# Nanobody substitutions against a D-Ala-D-Ala carboxypeptidase

The target is a serine-type D-Ala-D-Ala carboxypeptidase from Enterobacterales.

Target sequence: MNADARRDPASLTKMMTSYVIGQSIKAGKITPNDMVTVGQDAWATGNPVFKGSSLMFLKPGDRVAVSELNRGIILQSGNDACVAMADYVAGSQDAFVGLMNNYVNALGLKNTHFGTVHGLDAAGQFSSARDMALIGQALIRDVPEEYATYKEKEFTFNNIRQTNRNGLLWDTSLNVDGIKTGHTESAGYNLVASATEGQMRLISAVMGGHTYKAVKLK

Starting nanobody, numbered sequentially along the chain: DVQLVESGGGLVQPGGSLRLSCAASGDLSRARFVGWYRQAPGKQRELVATIFLDEGEIYADSVKGRFTISRDNAKNTVYLQMNSLRPEDTAVYYCNAFAREEGSPPDNYWGQGTLVTVSS

Computed backbone of the complex, before any changes:
Amino acid sequence: MNADARRDPASLTKMMTSYVIGQSIKAGKITPNDMVTVGQDAWATGNPVFKGSSLMFLKPGDRVAVSELNRGIILQSGNDACVAMADYVAGSQDAFVGLMNNYVNALGLKNTHFGTVHGLDAAGQFSSARDMALIGQALIRDVPEEYATYKEKEFTFNNIRQTNRNGLLWDTSLNVDGIKTGHTESAGYNLVASATEGQMRLISAVMGGHTYKAVKLK
Amino acid sequence: DVQLVESGGGLVQPGGSLRLSCAASGDLSRARFVGWYRQAPGKQRELVATIFLDEGEIYADSVKGRFTISRDNAKNTVYLQMNSLRPEDTAVYYCNAFAREEGSPPDNYWGQGTLVTVSS
């Protein structure tokens, strides 16, 4: 078990995507009510990078609120929503990845580098169980309004109801309020979870058999 | 409406320098980001550099150490200083800014582009 082993983060990448979005909202640079016009690179069925992946089924020209795209990212792991938000927040996916990696450096993450806004297969991207748990801590600490969405159990988009992929939210014996699951063929199954008990918060990260746990005061 | 106008392009020899300017009709001091992109013939438009309000600067790996983005809020202008130019830097360079105009949705605005040719 090695908490610092470098692994493909898969959809856990979206935790950093959420962190950047949350920082942008907190700073007043975008608002939840802003209407995003979906571009060609976020076209769910037209962009081959998305084939077989988790999607909101966005189409070019759709106008979608920041709050709806954010829920699609958080609850449904929508890869197209990540691209639409990245273009809106930073002008391009490459610019947004630059912001993600600036936050990697600012948070002191030693075993993390992002190459995509969504975690779909790309050369050179990696993280560790420890670093992903630290990103989870940063979500909770720095962008609590963004983190509050992680406990939502469902949302409806285009008349299609979707449930949060984090099944731990339904366990009544636990007080879980986040965070994210992920999968790729190279990474296997990944999970970052957070729960509270009394004045304490536990954050747990699992990445392809490597684990890290932290206990923090609330 | 926000209008962005690039200037400073031209023909330059390898190893040379150019400074691109992007003048704006709207107030860029509150723009969430301003940046430069480039498109060579037959290729997709790619990031060159972006400067974010209070979040620093991002450069493409291919230009790090050679290009510098800056903004002058008093002149409402964004610059791209390009040093040690190479033939592969040949492209049309586009200025980009995210602006919020009264009566319009916030959106990205793009200039018409300025051609940079690096050739002996």

All structures and binding effects described here are computed predictions, not measurements.

## 1. G56E

The binder's G56, in CDR2, has no consistent contact with the target. Is the G56E variant predicted to bind more strongly than the starting design?

Prediction: No, it appears comparable. E56 rests against target L99 and hydrogen-bonds to N102, while the binder's R32 gains a salt bridge to target D34. The cost of partly burying a charge may offset these additions. The starting sequence remains the working design.

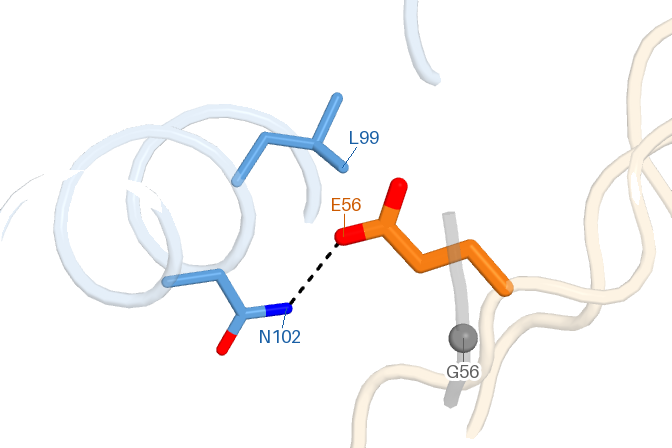
G56E beside target L99 and N102, with the old side chain gray, the new one orange and target residues blue. Throughout, dashed lines are the polar contacts of just the one model drawn; some don't hold up in repeat predictions, and the text doesn't count them.

## 2. R32Y

The binder's R32, in CDR1, lies against target K29 and hydrogen-bonds to the backbone of K29 and Y88. Does R32Y do anything to binding at all?

Prediction: Yes, it weakens binding greatly, and no reliable placement on the target emerges. A rigid, neutral ring probably cannot reproduce arginine's hydrogen bonds to the backbone oxygens. R32 stays.

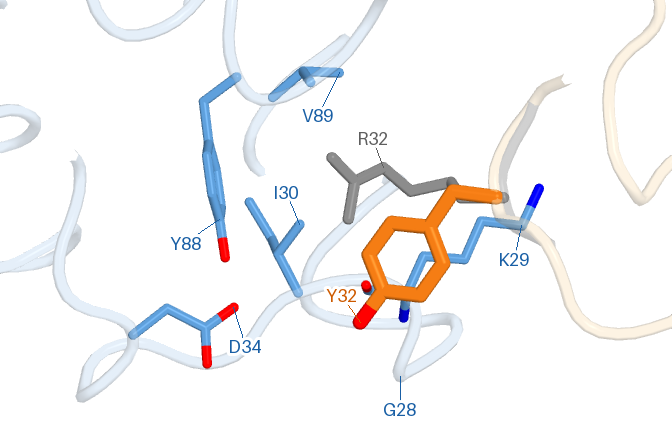
R32Y laid onto the earlier pose, with target K29, D34 and Y88.

## 3. R32H

Histidine now replaces the same binder arginine, which links the target's K29 and Y88 backbones. True or false: with R32H, the binder no longer binds as well as the working design.

Prediction: True, it binds far less well, and its position is uncertain. Histidine can donate hydrogen bonds, but it is shorter and mostly uncharged, so it likely fails to span the site. The substitution is dropped.

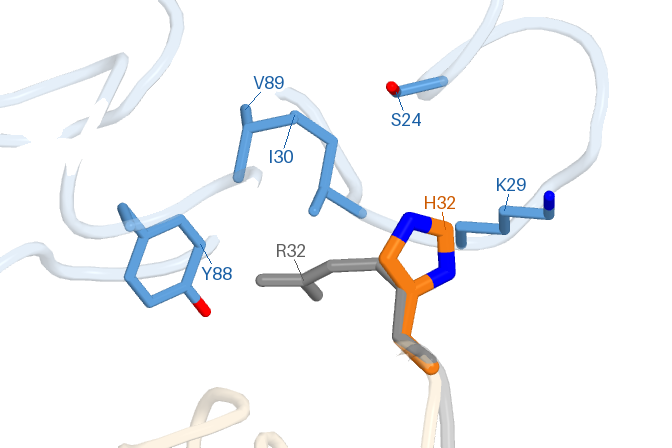
R32H overlaid on the earlier pose, near target K29, I30 and Y88.

## 4. R32K

R32K keeps a positive charge where the binder meets target K29 and Y88. Does it improve complementarity at the interface?

Prediction: No, binding worsens sharply, with no dependable model of the complex. Charge alone seems insufficient. Arginine's flat guanidinium group spreads its hydrogen-bond donors over several nitrogens, an arrangement that lysine's single amino group cannot copy. The working design keeps R32.

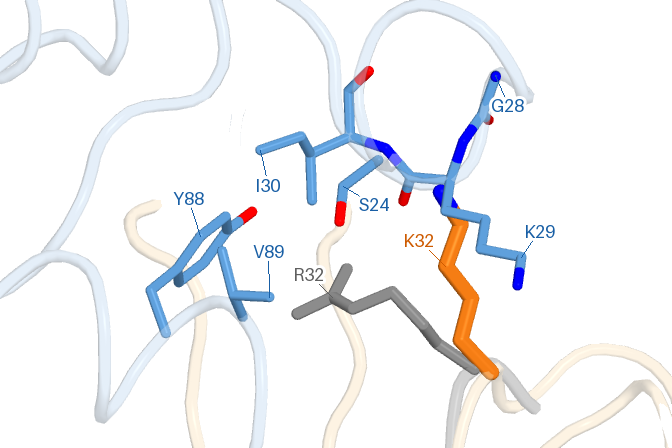
R32K placed on the earlier pose, among target K29, I30 and Y88.

## 5. I58L

The binder's I58, in CDR2, sits against G98 in a target helix. Would you expect I58L to destabilise the complex?

Prediction: Yes, the complex is likely much less stable, and its arrangement is unresolved. Leucine matches isoleucine in size but branches farther from the backbone. Glycine leaves the helix surface open to close approach, so the fit may depend on exact shape. I58 is retained.

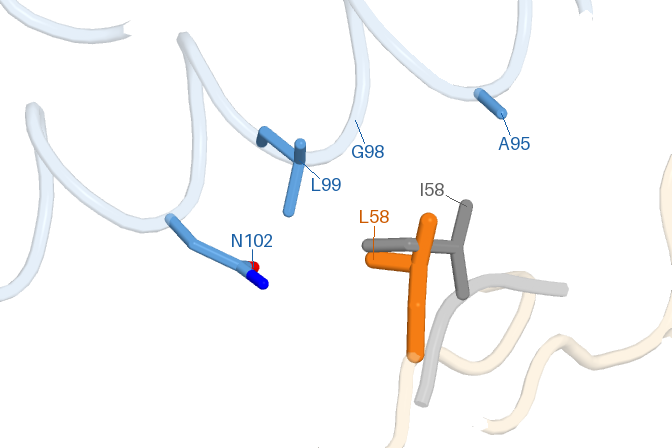
I58L with target A95, G98, L99 and N102.

## 6. T50D

The binder's T50, in CDR2, just brushes target A95. Is the T50D variant predicted to bind more strongly?

Prediction: No, it appears to bind far more weakly, without a trustworthy pose. Aspartate would put a charge beside a nonpolar methyl group, probably losing water without gaining a partner. Threonine's compact shape may matter too. T50 stays.

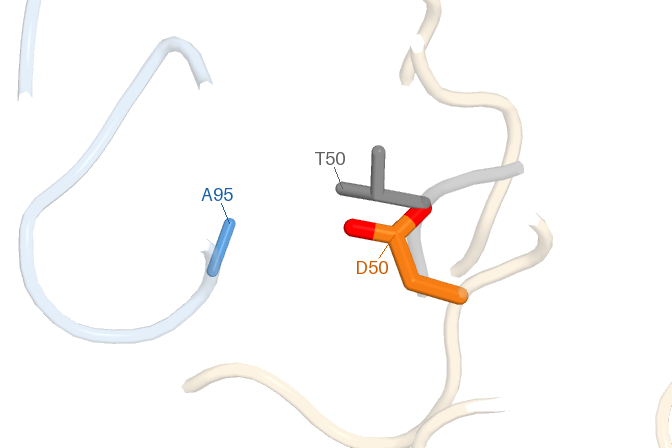
T50D next to target A95.

## 7. E55Y

The binder's E55, in CDR2, forms a salt bridge with target K29 and a hydrogen bond with Y103. Does E55Y do anything to binding at all?

Prediction: Yes, it weakens binding, and the binder cannot be positioned with confidence. Tyrosine removes the negative charge that complements K29, which plausibly explains the loss. The working design is unchanged.

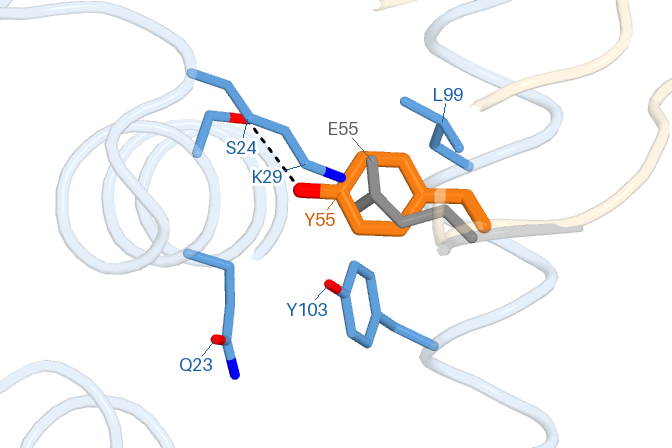
E55Y with target K29, L99 and Y103.

## 8. F33Y

The binder's F33, in CDR1, covers target V89, A90 and G91, where a helix ends in a loop. True or false: with F33Y, the binder no longer binds as well as the working design.

Prediction: False; it binds better now. Y33 keeps those contacts and adds a hydrogen bond to the G91 backbone. Next door, the binder's R32 trades its bond to the Y88 backbone for one to target S24, and comes close to the like charge of K29. The gain probably comes from preserving the ring's fit while adding a polar group at an exposed stretch of backbone. F33Y joins the working design.

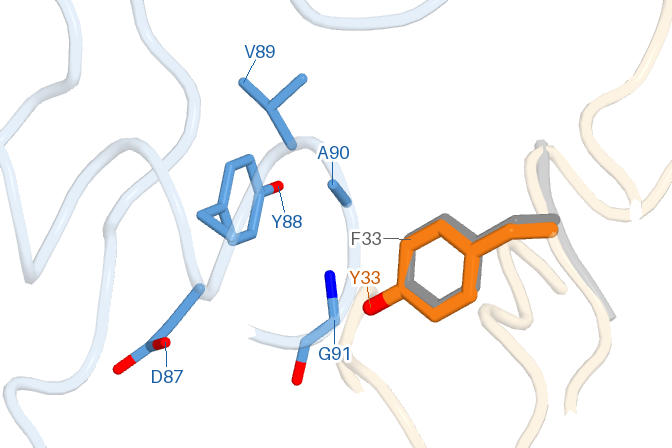
F33Y beside target V89, A90 and G91.

## 9. R100G

In the working design, the binder's R100, in CDR3, forms a salt bridge with target D34. Does R100G improve complementarity at the interface?

Prediction: No, binding worsens greatly, and no credible bound structure results. Glycine removes the charge pairing and may also loosen CDR3; this variant cannot separate the two effects. R100 is kept.

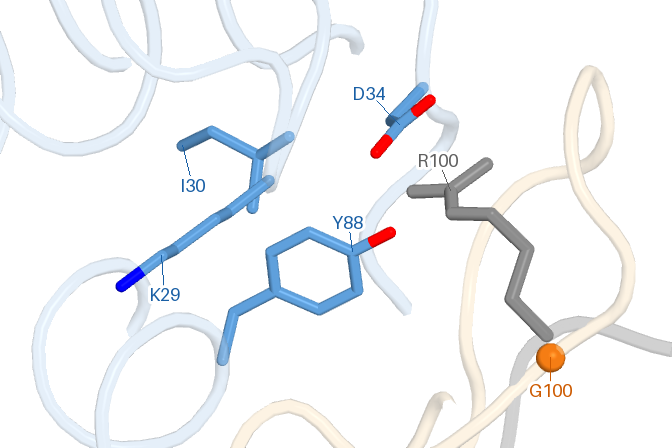
R100G superimposed on the earlier pose, with target K29, I30, D34 and Y88.

## 10. G56I

The binder's G56 still lacks a lasting contact with the target. Would you expect G56I to destabilise the complex?

Prediction: No, the complex is likely stabilised by a large margin. I56 only grazes target L99 and N102. The binder's R32 also rearranges, leaving target S24 and the repulsive approach to K29. It now hydrogen-bonds to the K29 backbone, lies against I30 and pairs with D34.

These contacts do not fully explain the gain, since G56E also brought the D34 salt bridge without benefit. One possibility is that isoleucine, branched close to the backbone, steadies CDR2 while presenting an uncharged surface to L99. The working design becomes F33Y+G56I.

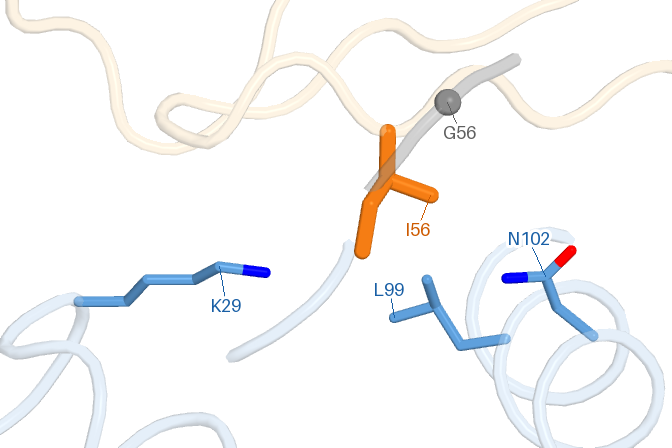
G56I with target K29, L99 and N102.

## 11. I58T

The binder's I58 now touches target G98, L99 and N102. Is the I58T variant predicted to bind more strongly than the working design?

Prediction: No, it appears to bind much more weakly, and its placement is doubtful. Threonine keeps isoleucine's branching but is smaller and polar. Taken with I58L, this suggests that the helix surface needs both isoleucine's shape and its nonpolar bulk. I58 stays.

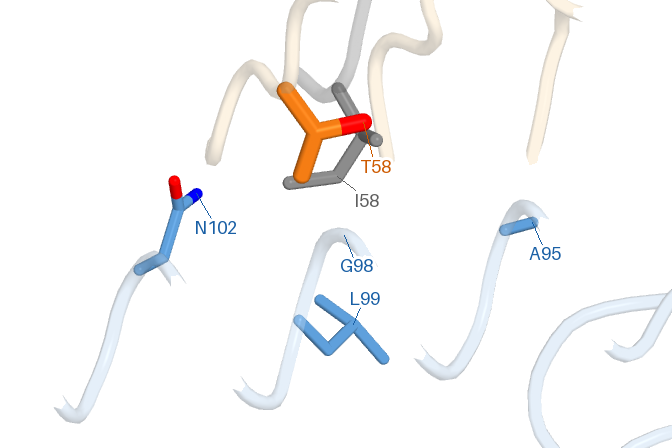
I58T facing target G98, L99 and N102.

## 12. I56F

The binder's I56 makes only light contact with target L99 and N102. Does I56F do anything to binding at all?

Prediction: Yes, it weakens binding severely, leaving no convincing pose. Because glycine and glutamate are both tolerated here, losing isoleucine is unlikely to be the whole story. A broad, rigid ring may crowd the target helix or distort CDR2. The working design keeps I56.

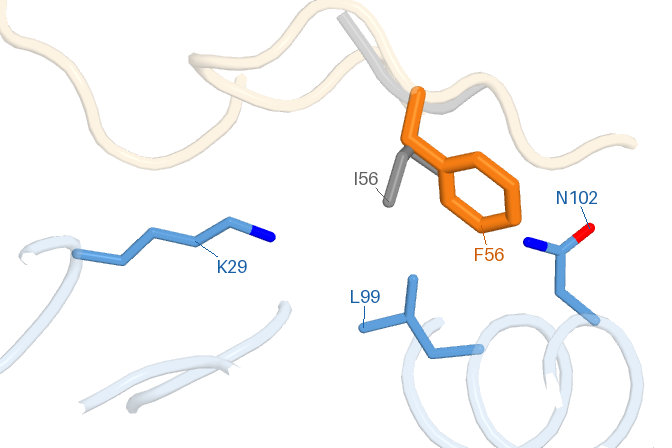
I56F laid onto the earlier pose, near target K29, L99 and N102.

## 13. R32E

The binder's R32 now nestles against target I30, Y88 and V89. It hydrogen-bonds to the K29 backbone and to both the backbone and side chain of Y88, and forms a salt bridge with D34. True or false: with R32E, the binder no longer binds as well as the working design.

Prediction: True, it binds far less well, and the bound arrangement is uncertain. Glutamate cannot donate those hydrogen bonds and would likely repel D34. All the replacements tried here point to a need for arginine's combination of reach, charge and donor geometry. R32 remains.

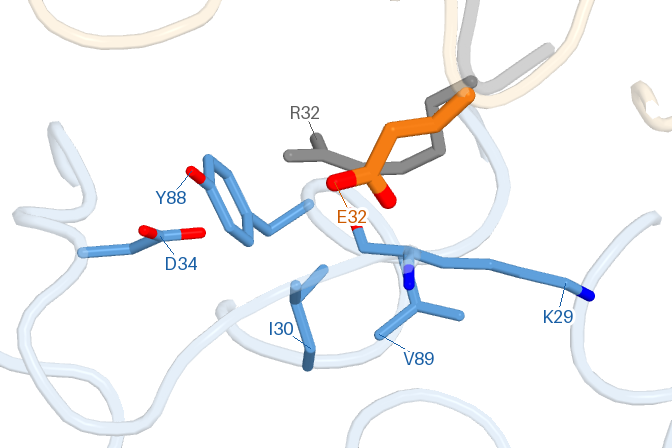
R32E overlaid on the earlier pose, with target K29, D34 and Y88.

## 14. D54Y

The binder's D54, in CDR2, lies alongside target K29 and forms a salt bridge with it. Does D54Y improve complementarity at the interface?

Prediction: No, binding worsens greatly, with no reliable docking position. As with E55Y, an acidic partner of K29 gives way to a bulky neutral ring. Lost attraction is a likely cause, though crowding could contribute. D54 is retained.

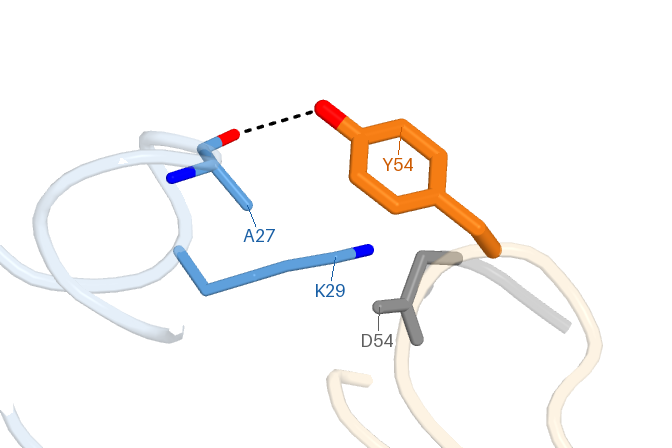
D54Y beside target A27 and K29.

## 15. T50L

The binder's T50 is in slight contact with target A90 and A95. Would you expect T50L to destabilise the complex?

Prediction: Yes, the complex is likely destabilised. L50 presses against A95, and the binder shifts. Its Y33 gains a hydrogen bond to the target's A90 backbone, its F98 meets A90, and its E57 backbone bonds to target N102. However, R32 loses its links to the target's K29 backbone, I30 and D34.

The larger side chain seems to improve local contact at the expense of the R32 anchor. With T50D also faring poorly, this spot appears to suit a small, uncharged residue. T50 stays.

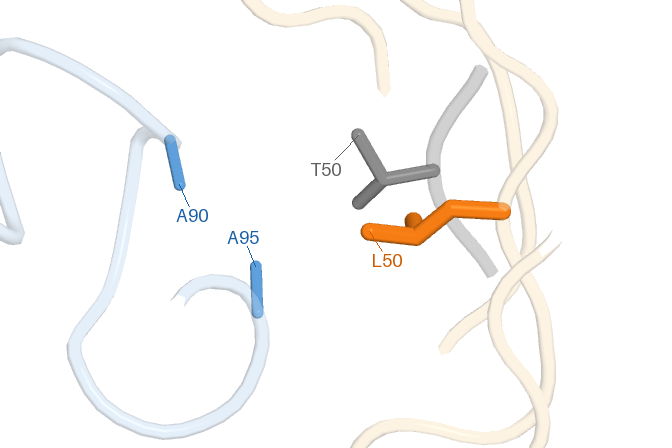
T50L with target A90 and A95.

## 16. N96F

The binder's N96, at the base of CDR3, has no persistent contact with the target. Is the N96F variant predicted to bind more strongly?

Prediction: No, it appears to bind far more weakly, and no well-defined complex emerges. Lost contacts cannot explain this. The ring might disturb CDR3 or neighbouring side chains of the binder. The substitution is not adopted.

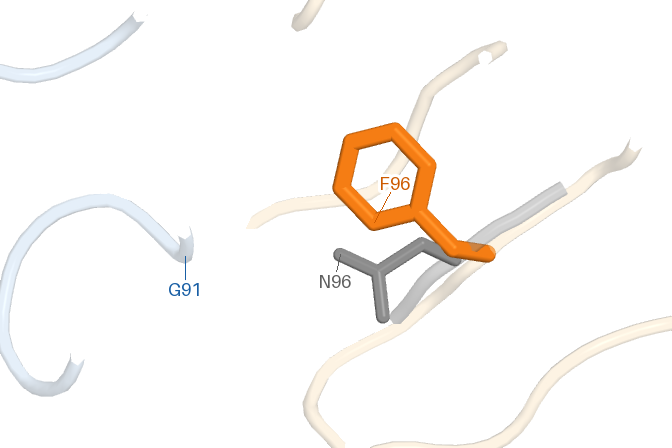
N96F near target G91.

## The final design

The best design is F33Y+G56I, predicted to bind far better than the starting nanobody, with a confidently modelled interface.

Final sequence: DVQLVESGGGLVQPGGSLRLSCAASGDLSRARYVGWYRQAPGKQRELVATIFLDEIEIYADSVKGRFTISRDNAKNTVYLQMNSLRPEDTAVYYCNAFAREEGSPPDNYWGQGTLVTVSS

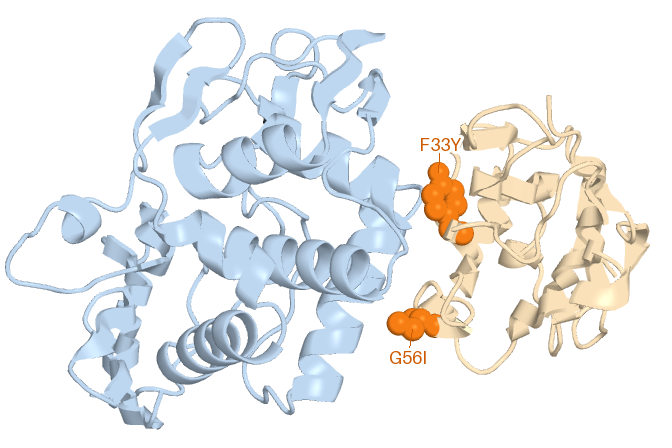
The whole final complex, with the target pale blue, the binder pale orange and the side chains that differ from the start as orange spheres.

## What this target wants from a binder

The predictions favor arginine at binder position 32, reaching the target's K29 and Y88 backbones and the acidic D34. They also favor acidic CDR2 residues near target K29: D54 makes that salt bridge in the final model, and E55 does so in the starting one. Binder R100 appears worth keeping, although its pairing with D34 is not seen in the final model.

Against target V89, A90 and G91, tyrosine is preferred to phenylalanine at binder position 33, even though its added hydrogen bond does not appear in the final model. Along the target helix bearing G98, L99 and N102, isoleucine is favored at binder positions 56 and 58, with a small threonine at 50 near A95.

Other binder contacts are never varied, so their preferences are unknown: Y37 with target S92, L47 with D94 and A95, F52 with A90 and L99, and F98 with Y88.

The predictions argue against aromatic rings at binder positions 54, 55, 56 and 96, and against charge or extra bulk at 50. Even conservative swaps such as R32K and I58L fare poorly, so this surface seems to need the exact shape of a side chain as well as its chemistry.